User: The target is bacterial Activator of Hsp90 ATPase homologue 1/2-like C-terminal domain-containing protein.

Target sequence: MSELPVTDPELDLVLERVVDVPPELVWRAWTEPEHLKRWFTPAPWTTVECEIDLRPGGAFSTVMRSPGGEEFPNEGCYLEVVPARRLVWTNSLIPGYRPALLDRQDDMSFAFTAFILLAPEGTGTRYTAIAMHSTAATCSKHEQLGFHEGWGKALDQLVALAKSM

Starting minibinder: PSLLDVLLEAIKKVKEKDPNFDKAYLIAKIKPKDDKNYEVTIKYKDKDGKEKEETFEIPRDEDDDPDVDYEIHVFMGLASVKKRRRR

Reply: All structures and binding outcomes here are computed predictions, not measurements.

User: Could L8N+M76A give the binder a tighter hold on the target?

Reply: No, the predicted hold is far looser, so the starting design stays. Its helix residue Leu8 rests against target Gln144 and Leu145, and its loop residue Met76 against target Pro42 and Trp151. The variant has no reliable placement, and losing either hydrophobic side chain could be responsible.

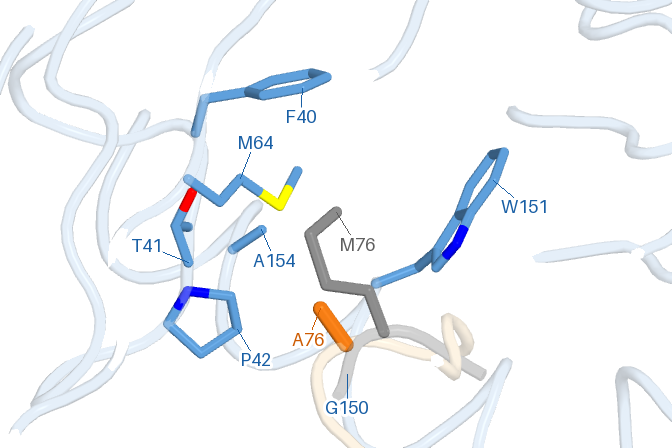
M76A near target Pro42 and Trp151, with the old side chain gray, the new one orange and target residues blue. Only one of the repeated predictions is pictured each time, with dashes for its possible hydrogen bonds; some don't hold up in repeat predictions, and the text doesn't count them.

User: Does H73Y make it a weaker binder?

Reply: No, a stronger one is predicted, and it becomes the best design so far. In strand 4, His73 meets only target Trp45, while Tyr73 also reaches Ser66, Glu70 and Phe72. The larger ring probably covers this partly aromatic patch better.

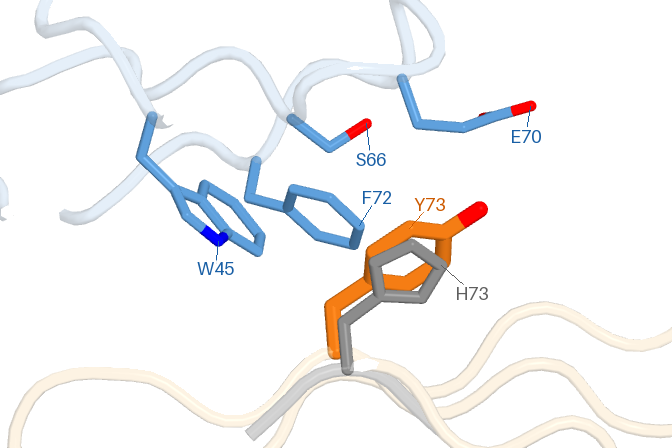
H73Y with target Trp45, Ser66, Glu70 and Phe72.

User: Building on that, does binding get worse or better with L8I+K45I+F75V?

Reply: Better, the predictions say, so all three carry forward. Binder Ile8 shifts to target Lys141, and Ile45 in strand 2 settles against target Pro44, which lysine only grazes. Binder Val75 keeps target Trp45 and trades Met64 for Pro42. No single change can take the credit.

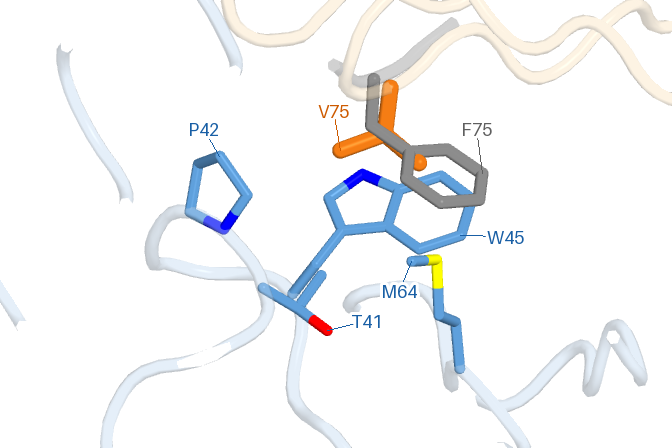
F75V with target Pro42, Trp45 and Met64.

User: Is L7Q+K23Y bad news for binding?

Reply: Yes, predicted binding suffers, and both are dropped. Binder loop residue 23 gives up hydrogen bonds to the target backbone at Glu143 and Gln144, moving to Pro42, Ala43 and Lys153. Binder Gln7 puts a polar group against hydrophobic target Met108 and Leu145. Either could be costly.

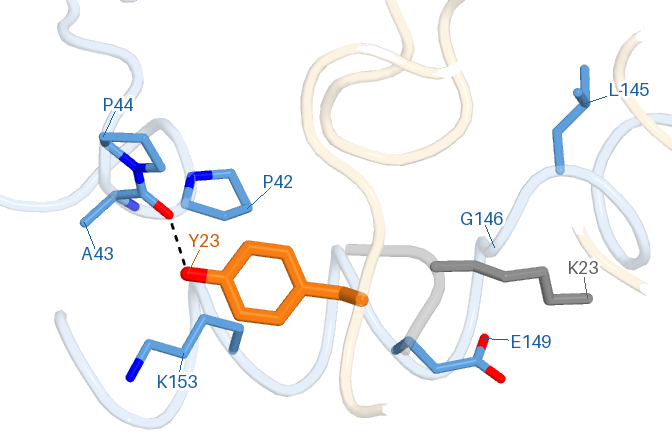
K23Y with target Pro42, Ala43, Glu149 and Lys153.

User: Could Y25G+M76L tighten the hold?

Reply: Yes, the modelled hold is tighter, and both are kept. Binder Leu76 retains target Pro42, Gly150 and Trp151 and adds a backbone hydrogen bond to His142. In strand 1, Gly25 loses most of tyrosine's contact with target Pro44 and Trp45. The binder may seat better overall, as its Ala24 now reaches target Pro42 and its Val75 target Met64.

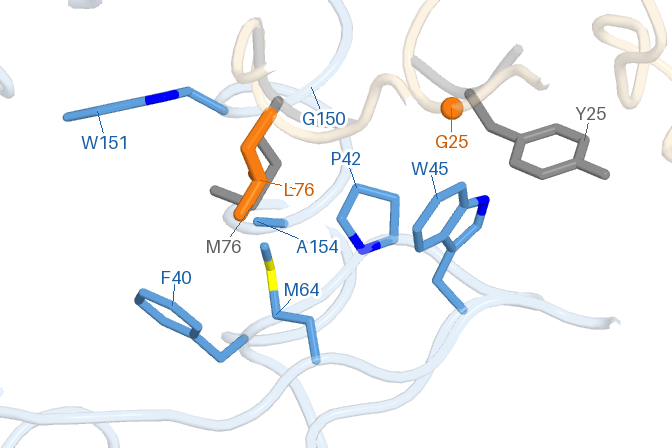
Y25G+M76L with target Pro42, Trp45, Gly150 and Trp151.

User: Does L3V+L4Y weaken binding?

Reply: No, computed binding is about unchanged, and neither is adopted. In the binder's helix, Tyr4 keeps leucine's partners and adds a hydrogen bond to target Gln144, while Val3 nearly loses target Met108. The effects may cancel.

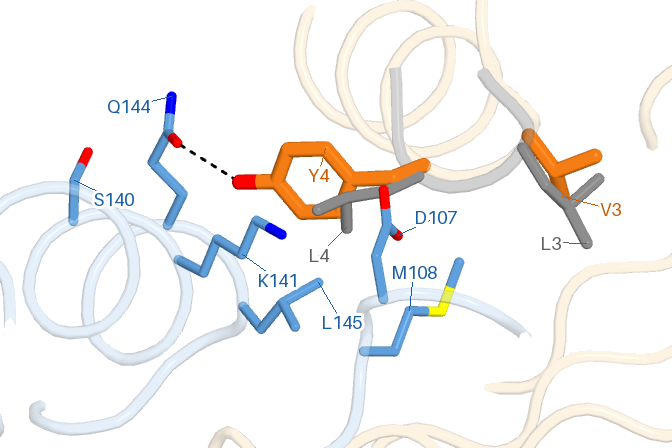
L3V+L4Y with target Met108, Lys141, Gln144 and Leu145.

User: Is binding worse or better with D22K+V75P?

Reply: Far worse in the prediction, so both are discarded. No dependable bound structure emerges. Binder Val75 lies against target Pro42, Trp45 and Met64, and proline, lacking a backbone NH, may disrupt its strand. Reversing the charge at binder loop position 22 could also contribute.

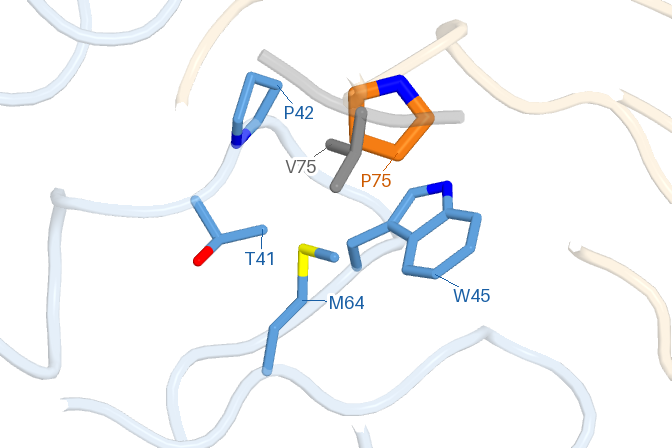
V75P with target Pro42, Trp45 and Met64.

User: Is I11G+Y73M bad news?

Reply: Yes, predicted binding falls sharply, and neither is kept. Binder Met73 lacks tyrosine's ring and its contact with target Ser66. Binder Ile11 only brushes target Gln144 and Leu145, so any harm from glycine may come from destabilizing the helix.

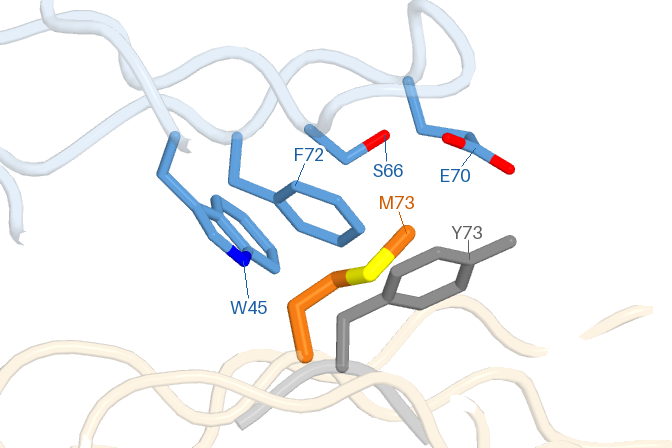
Y73M with target Trp45, Ser66, Glu70 and Phe72.

User: Could L4A+A79Q+R84Y give a tighter hold?

Reply: No, a looser one is expected, and the set is dropped. Binder Ala4 loses target Leu145 and only skims Met108 and Lys141. In strand 5, Gln79 gains target Phe110 and Leu145, though its amide may suit these hydrophobic neighbors poorly, and Tyr84 finds no lasting partner.

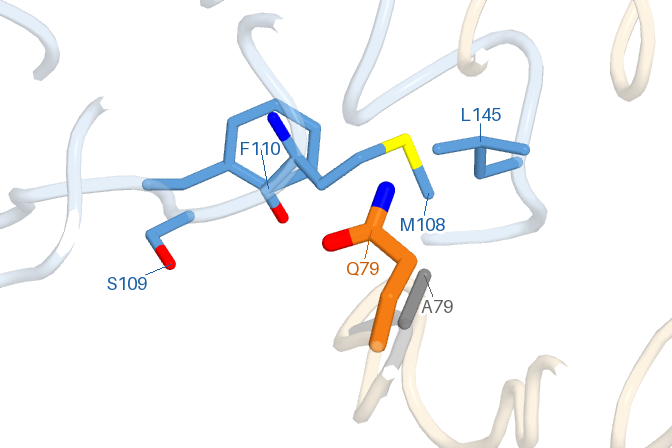
A79Q with target Met108, Phe110 and Leu145.

User: Does K12N+Y73M make the binder weaker?

Reply: Yes, it is predicted to be weaker, so neither stays. Binder Asn12 loses only a faint contact with target Gln144, while binder Met73 again misses target Ser66, despite reaching Glu71. Two losing steps now share Y73M, which suggests the tyrosine matters, although neither isolates it.

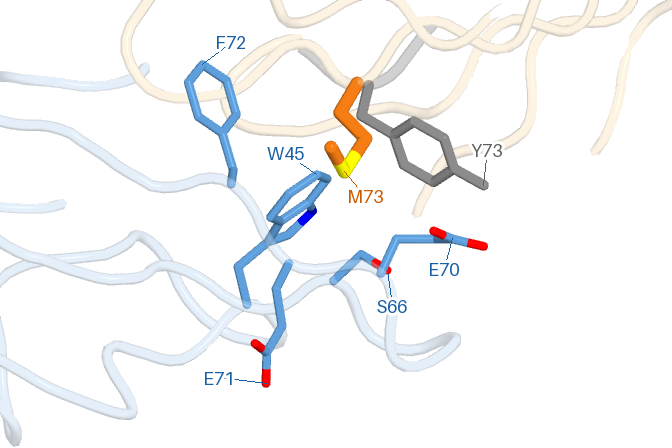
Y73M with target Trp45, Ser66, Glu71 and Phe72.

User: Does A24S+G77D leave binding worse or better?

Reply: Much worse, as modelled, and both are rejected. Binder Ser24 keeps target Pro42 but loses Glu149 and Lys153. Binder Gly77 sits in a loop near target Phe110, Leu145 and Phe147, where there may be little room for a charged side chain. Binder residues 73 to 75 also lose contacts.

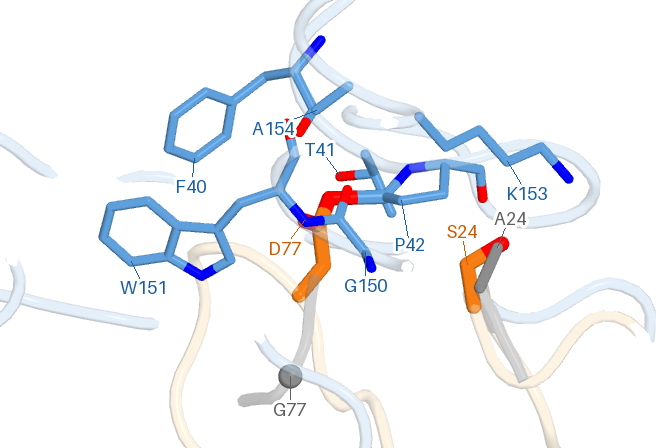
A24S+G77D near target Pro42, Trp151 and Lys153, with the old binder laid onto the new pose.

User: Is K23Q+V74I bad news for binding?

Reply: No, the prediction is neutral, and the best design so far stands. Like lysine, binder Gln23 hydrogen-bonds to the backbone of target Gln144, so the charge seems dispensable. Binder Ile74 meets target Leu145 as valine does.

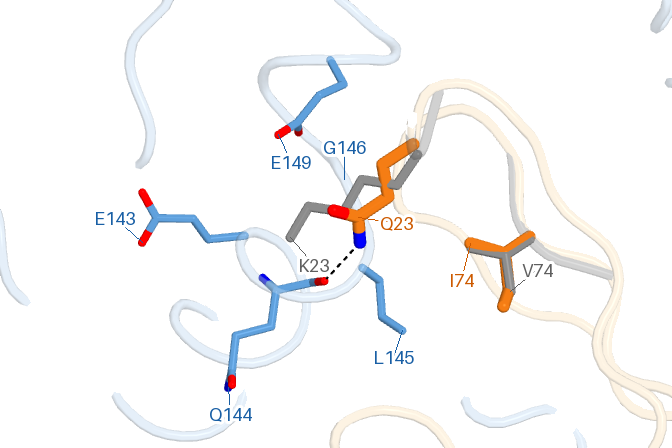
K23Q+V74I with target Gln144, Leu145 and Glu149.

User: Could L4A+L26Y tighten the hold?

Reply: Yes, a tighter hold is predicted, and both carry forward. In strand 1, Leu26 only grazes target Trp45, whereas Tyr26 lies against target Leu145 and hydrogen-bonds to its backbone. Binder Ala4 withdraws from that same leucine, perhaps making room. Binder Ser2 also gains a hydrogen bond to target Asp107, and binder Asp22 a salt bridge to target Lys153.

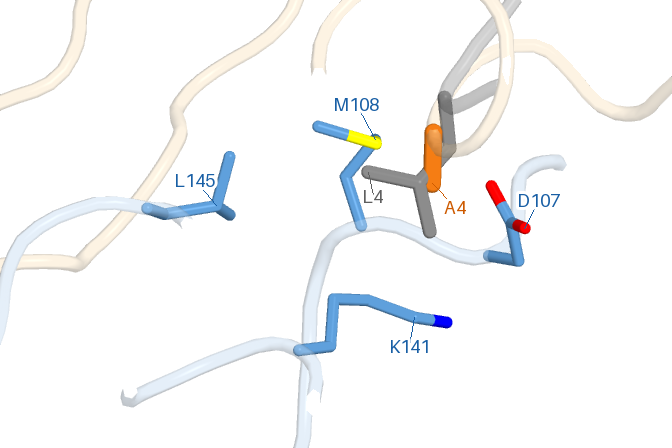
L4A with target Asp107, Met108, Lys141 and Leu145.

User: Does I11L+A24V weaken binding?

Reply: No, expected binding stays similar, and neither is retained. Binder Leu11 keeps target Leu145, and binder Val24 adds target Glu149. That gain may be offset by losing the salt bridge to target Lys153 and the hydrogen bond to target His142.

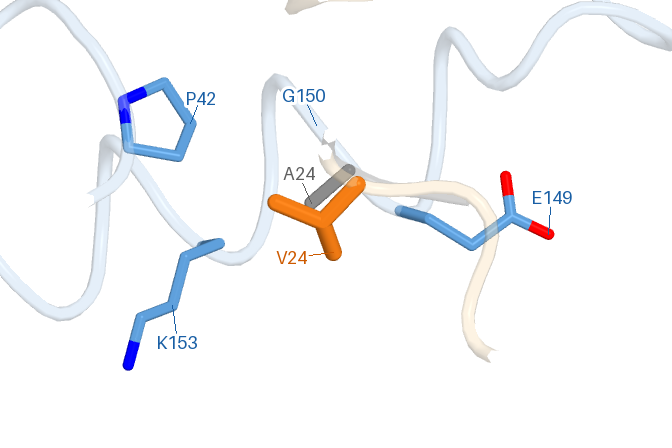
A24V with target Pro42, Glu149 and Lys153.

User: Is binding worse or better with A4L+Y26V?

Reply: Worse, by prediction, so the binder keeps Ala4 and Tyr26. Its Leu4 regains target Leu145, but its Val26 neither reaches that residue nor bonds to its backbone. This points to a role for the tyrosine, though both positions again change together.

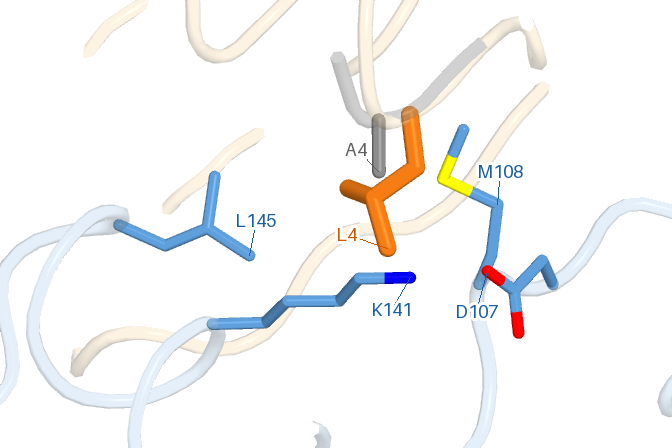
A4L with target Met108, Lys141 and Leu145.

User: Does I11T+L76I spell bad news?

Reply: No, it is computed to be about neutral, and is set aside. Binder Thr11 loses target Leu145, which binder Val74 picks up. Binder Ile76 trades packing against target Trp151 for Met64, keeping its backbone hydrogen bond to Trp151 but not to His142. The new contacts may compensate.

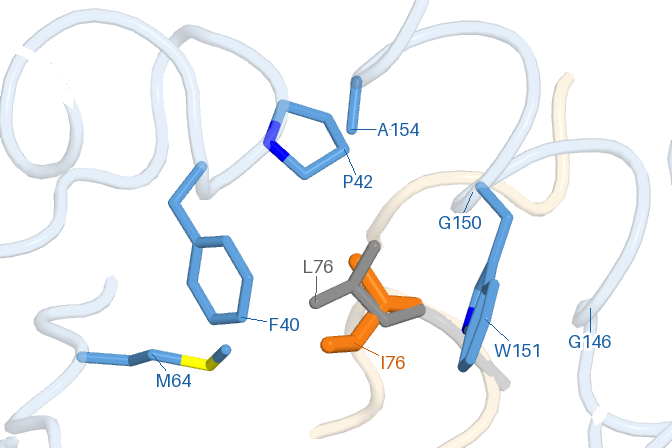
L76I with target Pro42, Met64, Gly150 and Trp151.

User: Could K23M give a tighter hold?

Reply: No, the predicted hold stays similar, so lysine remains. Binder Met23 loses the hydrogen bond to target Gln144, keeps Glu149 and adds Leu145. Hydrophobic contact apparently makes up for the bond.

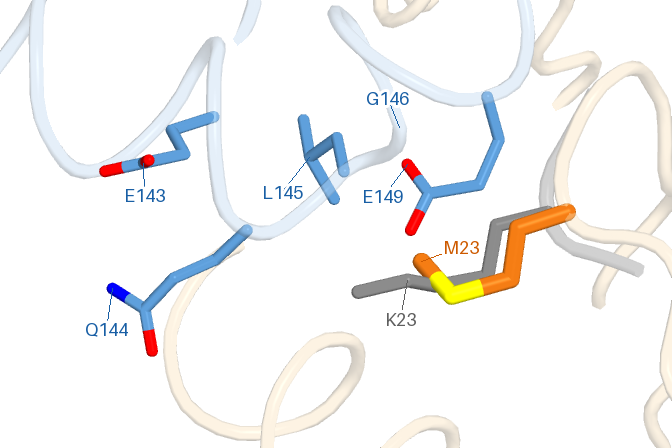
K23M with target Gln144, Leu145 and Glu149.

User: Does V75G+S80R make the binder weaker?

Reply: Yes, weaker as modelled, and both are dropped. Binder Gly75 loses target Pro42 and Met64 and scarcely reaches Trp45. In strand 5, Arg80 keeps target Phe72 and adds a hydrogen bond to Asn74, which seemingly cannot replace valine's packing.

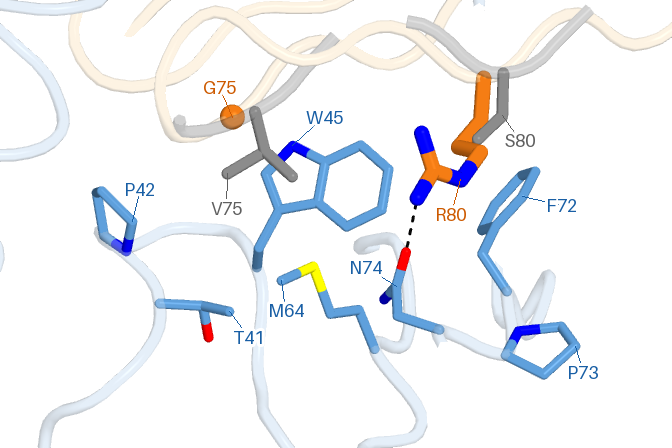
V75G+S80R with target Pro42, Trp45, Met64, Phe72 and Asn74.

User: Which design is best overall?

Reply: The one from the L4A+L26Y step, predicted to bind far better than the start, with a confidently modelled interface. It carries L4A+L8I+Y25G+L26Y+K45I+H73Y+F75V+M76L.

Final sequence: PSLADVLIEAIKKVKEKDPNFDKAGYIAKIKPKDDKNYEVTIKYIDKDGKEKEETFEIPRDEDDDPDVDYEIYVVLGLASVKKRRRR

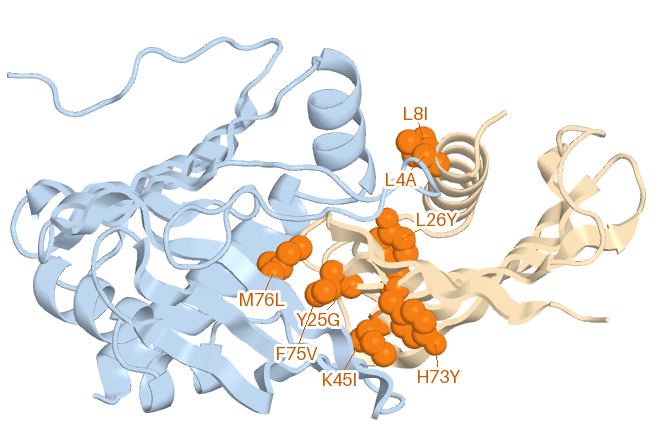
The final complex, with the target pale blue, the binder pale orange and side chains that differ from the start as orange spheres.

User: What does this target want from a binder?

Reply: The predictions favor hydrophobic packing from strand 4 and the following loop. The clearest case is tyrosine at binder position 73, spanning target Trp45, Ser66, Glu70 and Phe72. Combined changes also support valine at binder position 75, against target Pro42, Trp45 and Met64, and leucine or isoleucine at 76, with its backbone bonded to target Trp151.

Around target Met108 and Leu145, they favor binder Tyr26 paired with a small Ala4, supported by nonpolar Leu7 and Ala79. At the edges, the model has salt bridges from binder Asp22 to target Lys153 and from binder Lys82 to target Glu70. Binder position 23 accepts flexible lysine, glutamine or methionine.

The warnings all come from combined changes, so individual blame is uncertain. In the binder, the predictions disfavor methionine at 73, glycine or proline at 75, alanine at 76, aspartate at 77, glycine at 11, tyrosine at 23, and polar amides at 7, 8 or 79.